The target was a bacterial DUF4835 domain-containing protein. Its binding site combined a leucine-rich N-terminal helix with a surface of loops and helices where aromatic and acidic side chains lay close together.

Target sequence: MRRIVPLLFALLFAGASHAQELNCTVRVDRSQLNGDEFAFLDELQEDVSRYINNRAWTQDVFQDRERIDCSMQIILNEADGLSIFNGEIVVRASRPIYGSAQPTQLVLISDNDWAFTYTRGQSLVFDPERYDSFTSVLDFYTFLILGYDYDSFASLGGTPHFEQARRIAERARSNAGAQGWGNEFGEERSRYDLIRELLDPAFLPLRRAHFTYHFEVLDQFLLGPEDAWDRATGVLEELHELFLQFNTRRYATDVFFTAKYQELAALLREAPQRSEAYAFLSEMDPAHLSEYDKLVSGR

Starting design, a 78-residue minibinder: MSKYEELREWYKSRFEEALENLSDYLSEEEIKKLRIAFKSFHRHIFELHIAEEIFEELKDLDDEEFLERLIELMMEWL

Here is the predicted structure of the unmutated complex.
């Protein structure tokens, strides 16, 4: 009996749901903009929320429980008239840990280099062929989140999404006056610098470290803490080898430690390898030394 | 190649083998739809840490049994 045909017919009709990959909490803070003329910005929060959350960014199918929990806080610092703004965006994303009620933080980025135009009543449209000073930043961070999420479940799995983020950054750079894309002399740690590092073959160890840490350390921890601690120490050793090669191209590496430093300290506190881990972490990430000191002293 | 990389490649190779061997019974549109569904399902069984369990269920099936069971599993997941 040919059961494939009726099963395949059912599958073709069952896959009609919209693939909405992000479940992002959006906040727009206009508290620094005085006046009733800025009240139209009160609708911006919901407009951005619909833009991010009610859209298919990939060709993949997502169940509701698999949607990526994230947040985007948009802070409007200054306005020139009613349509030109300087602002900031804070982007967070999280991921479930297998067998745990607590999620882990995938990424935390604070971006304070954003100048954009937004006009009252403007429709937010995704157009991969066109630069827009407002939506291109939203698009870039969406694909960045997707890249980190996919990488956390499969080695280099996020590459197509990081490539899309790079295409957005490259298009933005070709527009004179686009701010925060690394197109000014002496500019450092731009959105372009980040994505260029993530896709540089020399930084494959960082991408592998992100995968191994999430999939083989965090997701496996309750099944075997001793093996997980060995793998975590191996991750730190690989990152340390990368650190010895690159002392000025650190943006992607610093993004990893900004997201992970508290969790690394907590995870490794009872590990037999905690002194070795401290030696790697204190050299690679001295900005968080006070947290890492807990590995060897508790004070 | 890690155990998980080998398993990921087994799923991809086995799926394409089954499609090739059953191609006389499937339209190009059906094959295209199967590939789309499989890509997402393949990703999700590793995310849920059930790929090894499902492998034990699928590993000894012939092409028709494999594809039939795979479609059933994809339908349950959707």
């Amino acid at each position: 009996m040919r059961r494939i045909v009726p099963l395949l017919f059912a599958l073709l009709f069952a896959g009609a749901s919209h693939a909405q990959e992000l479940n992002c909490t959006v906040r727009v803070d206009r508290s620094q903009l005085n006046g009733d003329e800025f009240a139209f910005l009160d609708e911006l929060q919901e407009d951005v929320s619909r833009y991010i959350n009610n859209r298919a960014w990939t060709q993949d199918v997502f169940q509701d429980r698999e949607r990526i929990d994230c947040s985007m806080q948009i802070i409007l610092n200054e306005a020139d008239g009613l349509s030109i703004f300087n602002g900031e965006i804070v982007v967070r994303a999280s991921r479930p840990i297998y067998g745990s009620a607590q999620p882990t933080q995938l990424v935390l980025i604070s971006d304070n280099d954003w100048a954009f135009t937004y006009t009252r009543g403007q429709s937010l449209v995704f157009d991969p062929e066109r630069y827009d000073s407002f939506t291109s930043v939203l698009d870039f961070y969406t694909f960045l989140i997707l890249g980190y999420d996919y990488d956390s479940f499969a080695s280099l799995g996020g590459t197509p999404h990081f490539e899309q983020a790079r295409r957005i950054a490259e298009r933005a750079r070709s527009n004179a006056g686009a701010q925060g894309w690394g197109n000014e002399f002496g500019e450092e740690r731009s959105r372009y610098d980040l994505i260029r590092e993530l896709l540089d073959p020399a930084f494959l160890p960082l991408r592998r470290a992100h995968f191994t840490y999430h999939f083989e350390v965090l997701d496996q921890f309750l099944l075997g803490p001793e093996d997980a601690w060995d793998r975590a120490t191996g991750v730190l050793e690989e990152l340390h080898e990368l650190f010895l090669q690159f002392n000025t191209r650190r943006y992607a590496t610093d993004v990893f430690f900004t997201a992970k430093y508290q969790e690394l300290a907590a995870l490794l506190r009872e590990a037999p390898q905690r002194s070795e881990a401290y030696a790697f972490l204190s050299e690679m990430d001295p900005a968080h030394l006070s947290e890492y000191d807990k590995l060897v002293s508790g004070r | 190649m890690s155990k998980y990389e080998e398993l990921r490649e087994w799923y991809k190779s086995r799926f394409e083998e089954a499609l090739e061997n059953l191609s006389d019974y499937l339209s190009e549109e059906e094959i295209k739809k199967l590939r789309i569904a499989f890509k997402s399902f393949h990703r999700h069984i590793f995310e849920l840490h059930i790929a090894e369990e499902i492998f034990e269920e699928l590993k000894d099936l012939d092409d028709e049994e494999f594809l039939e069971r795979l479609i059933e599993l994809m339908m349950e997941w959707l």

All structures and outcomes described here came from computation, and none was measured. Each trial was compared with the reference, meaning the best design so far, and mutations were carried forward only where stated.

## Trial 1: p.His49Ser

In the starting design, the binder's loop residue His49 lay against target Tyr98, Phe215 and Asp219 and hydrogen-bonded to Asp219 and Gln220. Placed in this reference, p.His49Ser seemed unfavorable to predicted binding. The variant could not be positioned reliably on the target. Serine was probably too short to replace the ring's packing and polar contacts.

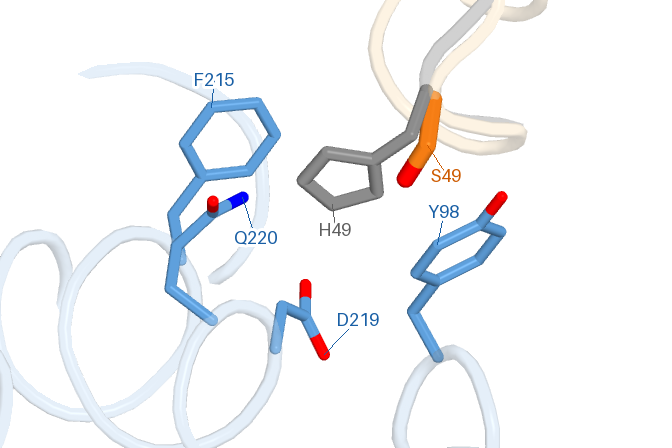
The p.His49Ser variant is laid onto the earlier design's pose, with the old side chain gray, the new one orange, and target Tyr98, Phe215, Asp219 and Gln220 blue. Each close-up shows one of several predicted models, with close polar atoms joined by dashes; some don't hold up in repeat predictions, and the text doesn't count them.

## Trial 2: p.Ile71Met

Ile71, in binder helix 4, rested on target Leu7. Predicted binding after p.Ile71Met was on par with that of the reference. Methionine reached both Leu7 and Leu8 of the target, suggesting that another hydrophobic side chain could serve here without adding much.

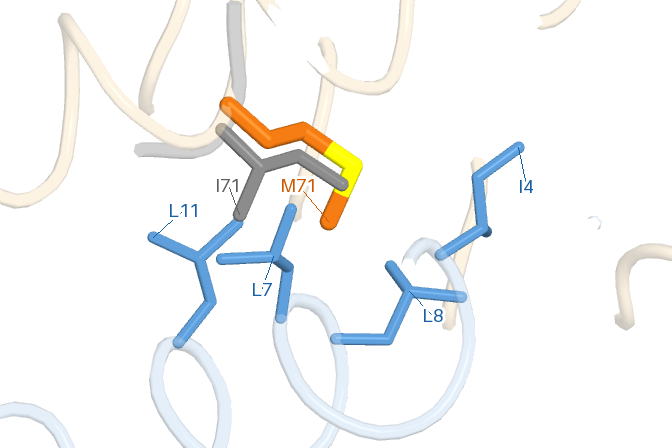
Mutation p.Ile71Met is shown with target Ile4, Leu7, Leu8 and Leu11.

## Trial 3: p.His49Arg

Arginine replaced the binder histidine that contacted target Tyr98, Phe215, Asp219 and Gln220. Variant p.His49Arg gave a loss of predicted affinity. No dependable binding geometry emerged, but a long, flexible side chain may have been a poor substitute for a compact ring.

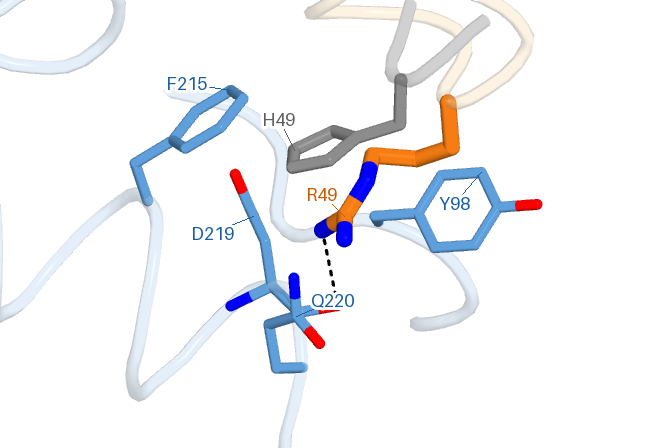
Mutation p.His49Arg is shown with target Tyr98, Phe215, Asp219 and Gln220.

## Trial 4: p.Glu30Phe and p.Ala37Lys

In binder helix 2, Glu30 touched target Leu8 and Ala37 touched target Leu11. Together, p.Glu30Phe and p.Ala37Lys counted as a losing combination for predicted binding. The modelled complex was too uncertain to assign new contacts. A charge beside target Leu11 might have been costly, but neither mutation was tested alone.

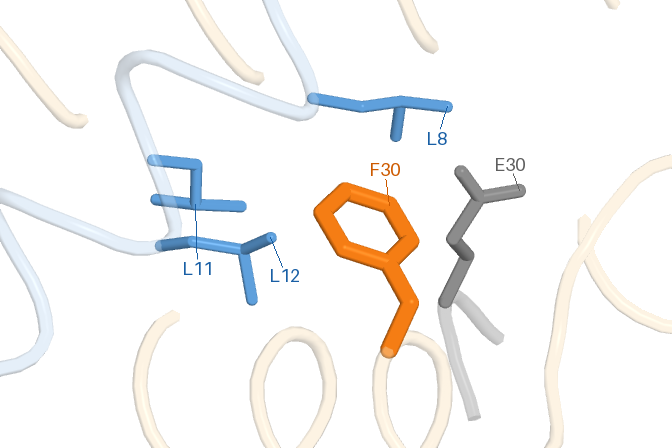
Mutation p.Glu30Phe is shown with target Leu8, Leu11 and Leu12.

## Trial 5: p.Glu47Lys

Glu47, in binder helix 2, leaned on target Phe153 and held its negative charge near target Glu66 and Asp149. When p.Glu47Lys was introduced into the reference, predicted binding was greatly improved. Lysine kept the Phe153 contact and formed a salt bridge with Glu66, so the gain probably came from exchanging repulsion for attraction. This variant became the reference.

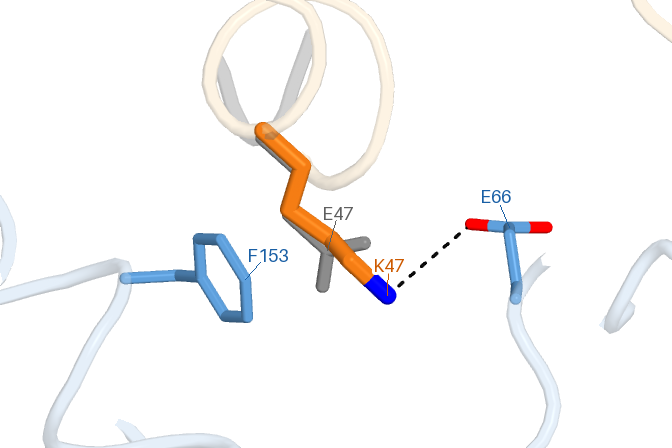
Mutation p.Glu47Lys is shown with target Glu66 and Phe153.

## Trial 6: p.Arg8Gln

Arg8, in binder helix 1, hydrogen-bonded to the backbone of target Phe153 and lay against Ala154. Grafting p.Arg8Gln onto the reference improved its predicted grip on the target. Glutamine retained both contacts and added a hydrogen bond to the target's Ser155 backbone and packing against Phe211. Binder Glu5 also engaged those two residues, although binder Arg43 lost a salt bridge to target Glu66. The shorter, neutral amide may have let helix 1 settle more closely. The mutation joined Lys47 in the reference.

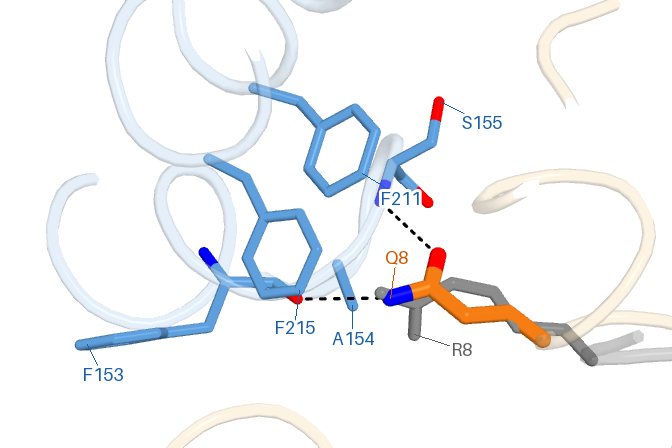
Mutation p.Arg8Gln is shown with target Phe153, Ala154, Ser155, Phe211 and Phe215.

## Trial 7: p.Leu48Met

Leu48, in binder helix 2, only grazed target Arg65 and Tyr98. In the reference, p.Leu48Met seemed inconsequential for predicted binding. Methionine brushed the same residues and target Glu66, while binder Lys47 traded its Glu66 salt bridge for a hydrogen bond to that residue's backbone. Position 48 was apparently too peripheral for this conservative exchange to matter.

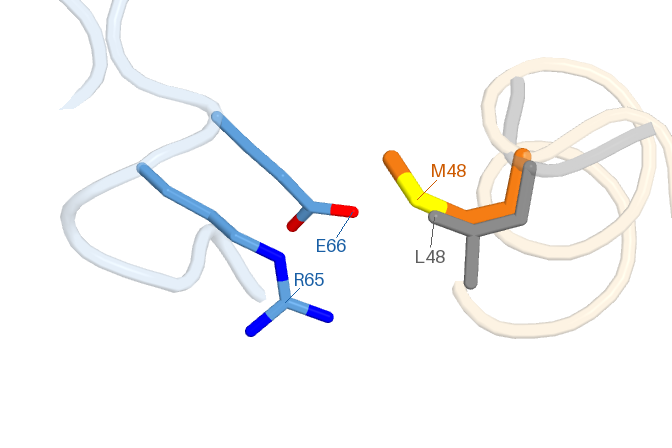
Mutation p.Leu48Met is shown with target Arg65 and Glu66.

## Trial 8: p.Met74Gln

Met74, in binder helix 4, made only light contact with target Leu11 in the reference. Predicted binding after p.Met74Gln was worse. Glutamine did pack against Leu11, and contacts shifted elsewhere, with binder Glu30 and Ser40 losing their packing against target Leu8 and Val61. A polar amide probably suited these hydrophobic surroundings less well than methionine.

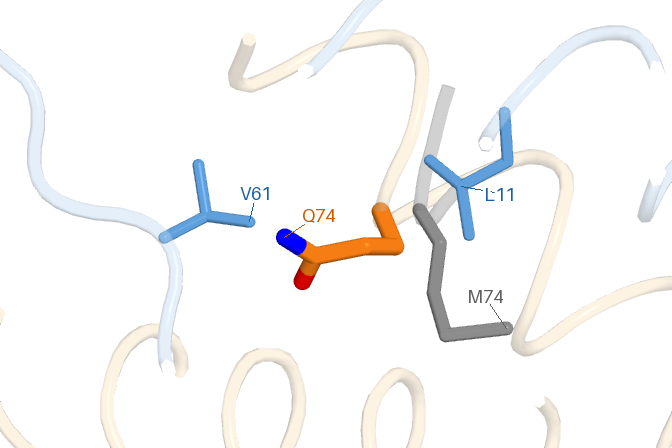
Mutation p.Met74Gln is shown with target Leu11 and Val61.

## Trial 9: p.His49Arg

With Lys47 and Gln8 in place, binder His49 still contacted target Tyr98, Phe215, Asp219 and Gln220. In this background, variant p.His49Arg gave a large loss of predicted affinity. Arginine kept contact with both aromatic residues, formed a salt bridge with Asp219 and hydrogen-bonded to the Phe215 backbone. However, the hydrogen bond to Gln220 disappeared, as did a backbone hydrogen bond between binder Trp77 and target Gln63. Complementary charge apparently could not replace histidine's fit.

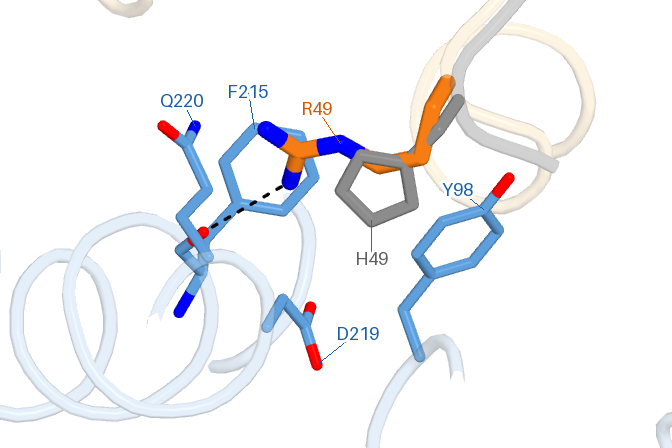
Mutation p.His49Arg is shown among target Tyr98, Phe215, Asp219 and Gln220.

## Trial 10: p.Glu30Gly

Glu30, in binder helix 2, lay against target Leu8. Mutation p.Glu30Gly could be called neutral for predicted binding. Glycine scarcely reached Leu8, which suggested that the contact between a charged side chain and this leucine had contributed little.

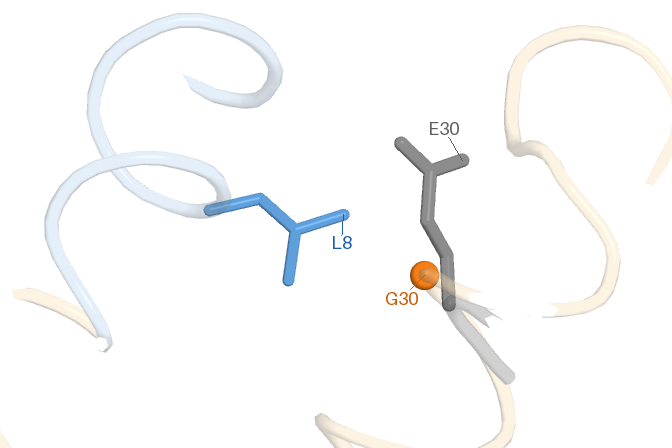
Mutation p.Glu30Gly is shown with target Leu8.

## Trial 11: p.Glu72Tyr

Glu72, in binder helix 4, formed a salt bridge with target Arg3 and touched Leu7. When p.Glu72Tyr was introduced, predicted binding was left essentially unchanged. Tyrosine made no persistent contact with the target. The salt bridge thus appeared dispensable, as ion pairs often are when water competes for both charges.

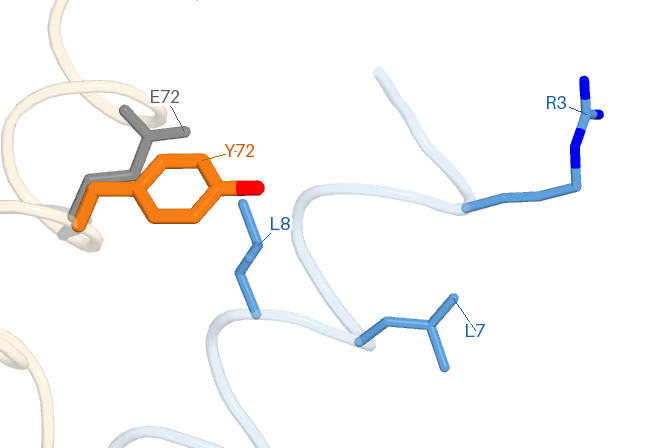
Mutation p.Glu72Tyr is shown with target Arg3, Leu7 and Leu8.

## Trial 12: p.His49Tyr

Binder His49 sat against target Tyr98 and Phe215 while hydrogen-bonding to Asp219 and Gln220. Grafting p.His49Tyr onto the reference greatly loosened its predicted grip. Tyrosine preserved the packing and the Asp219 bond and added a bond to the Phe215 backbone, but lost the one to Gln220. These similar contacts did not fully explain so large a loss, although the bigger ring may have fitted poorly.

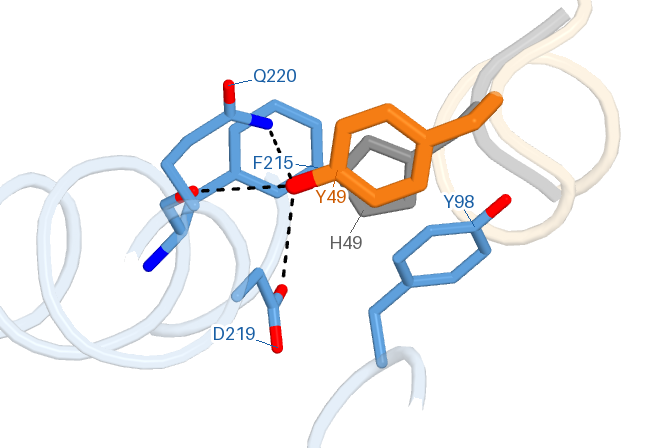
Mutation p.His49Tyr is shown with target Tyr98, Phe215, Asp219 and Gln220.

## Trial 13: p.Ile36Lys and p.Ala37Leu

In binder helix 2, Ile36 and Ala37 made only glancing contact with target Gln59 and Leu11, respectively. Placed together in the reference, p.Ile36Lys and p.Ala37Leu seemed favorable to predicted binding. Lys36 remained at the fringe of Gln59, whereas Leu37 packed against Leu11, and binder Trp77 gained contact with target Val61. Fuller hydrophobic packing was a plausible reason, but the two contributions were not separated. Both mutations entered the reference.

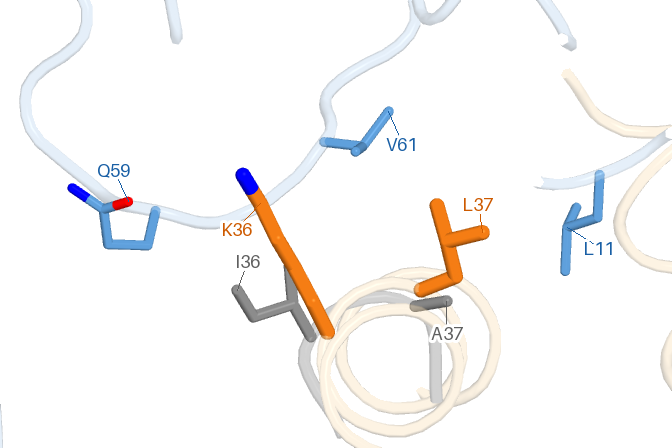
Mutations p.Ala37Leu and p.Ile36Lys are shown with target Leu11, Gln59 and Val61.

## Trial 14: p.Gln8Thr and p.Trp77Met

Binder Gln8 hydrogen-bonded to the target's Phe153 backbone and touched Ala154. Trp77, in binder helix 4, rested on target Val61 and Gln63 and made a backbone hydrogen bond to the latter. Predicted binding after p.Gln8Thr and p.Trp77Met was far worse than that of the reference. Thr8 had no lasting target contact, and Met77 only skimmed Gln63. Two separate anchors had probably been weakened, though the share of each remained unknown.

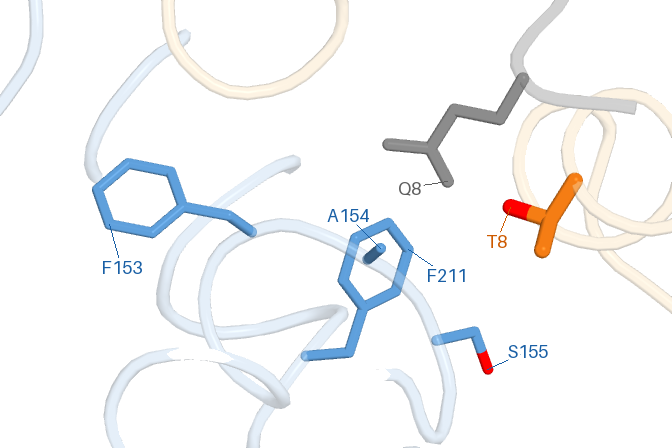
Mutation p.Gln8Thr is shown with target Phe153, Ala154, Ser155 and Phe211.

## Trial 15: p.Ile71Lys

In the current reference, binder Ile71 nestled against target Leu7, Leu8 and Leu11. Variant p.Ile71Lys gave a large loss of predicted affinity. Lysine found no stable partner, and binder Tyr25, Lys33 and Leu34 also lost contacts with the target's N-terminal helix. Since methionine had been tolerated earlier, the likely cause was the placement of a charge in a hydrophobic cluster.

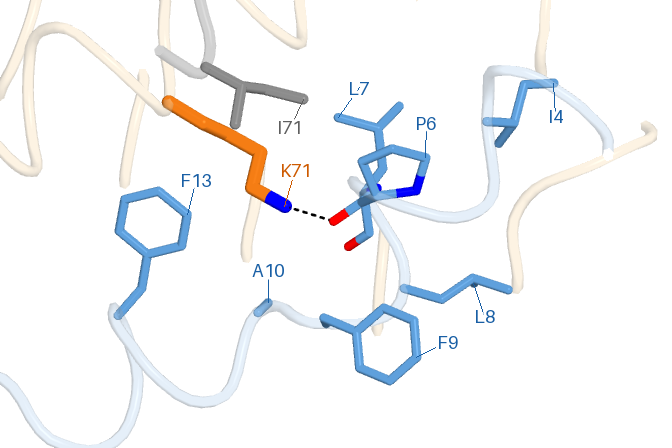
Mutation p.Ile71Lys is shown with target residues including Ile4, Leu7, Leu8 and Ala10.

## Trial 16: p.Tyr25Arg

Tyr25, in binder helix 1, lay against target Met1. Mutation p.Tyr25Arg counted as neutral for predicted binding. Arginine kept that contact, perhaps because its aliphatic stem could stand in for the ring at the end of the target chain.

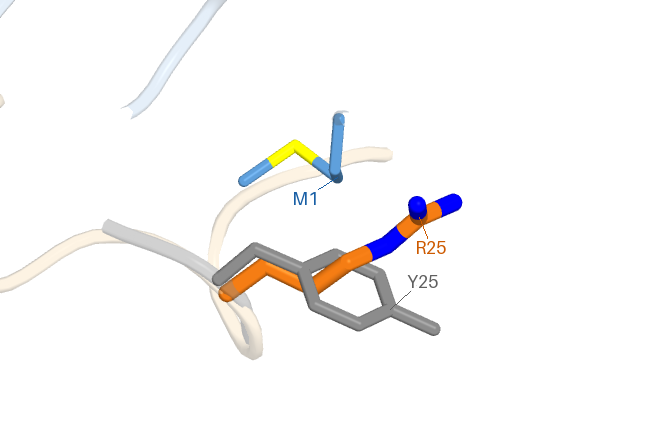
Mutation p.Tyr25Arg is shown with target Met1.

## Trial 17: p.Lys47Leu

Binder Lys47 packed against target Glu66 and Phe153, although this reference showed no salt bridge at that position. When p.Lys47Leu was introduced, predicted binding was weakened. Leucine touched the same two residues, so local packing did not explain the difference. Taken with trial 5, the result suggested that a positive charge suited this acidic region better than a neutral or negative side chain.

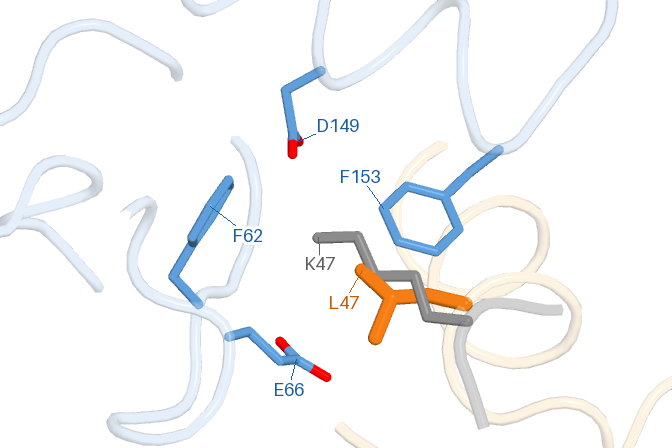
Mutation p.Lys47Leu is shown with target Phe62, Glu66, Asp149 and Phe153.

## The best design and the target's preferences

The design from trial 13 ranked best overall. It carried p.Arg8Gln, p.Ile36Lys, p.Ala37Leu and p.Glu47Lys, had a confidently modelled interface, and was predicted to bind far better than the starting design.

Final sequence: MSKYEELQEWYKSRFEEALENLSDYLSEEEIKKLRKLFKSFHRHIFKLHIAEEIFEELKDLDDEEFLERLIELMMEWL

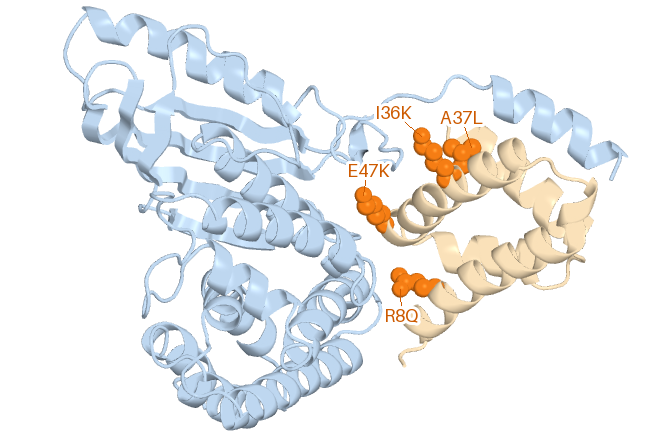
The whole final complex is shown with the target pale blue, the binder pale orange, and the side chains that differ from the start as orange spheres.

On the target's aromatic and acidic surface, the predictions favored specific side chains. Histidine was preferred at binder position 49, against target Tyr98, Phe215 and Asp219, where serine, arginine and tyrosine all fared worse. Position 47 favored a positive charge near target Glu66, and position 8 favored glutamine, which could reach the backbone around target Phe153. Binder Trp77 appeared worth keeping beside target Val61 and Gln63, although it was changed only as part of a pair.

Along the target's N-terminal helix, the predictions favored hydrophobic binder residues: isoleucine or methionine at 71, methionine at 74, and leucine at 37, the last tested only with Lys36. Binder positions 25, 30, 48 and 72 tolerated the single mutations tried. The changes to avoid, by these predictions, were replacing His49, changing Gln8 and Trp77 together to threonine and methionine, removing or reversing the positive charge at 47, and putting charged or polar groups into the hydrophobic cluster around target Leu7 and Leu11.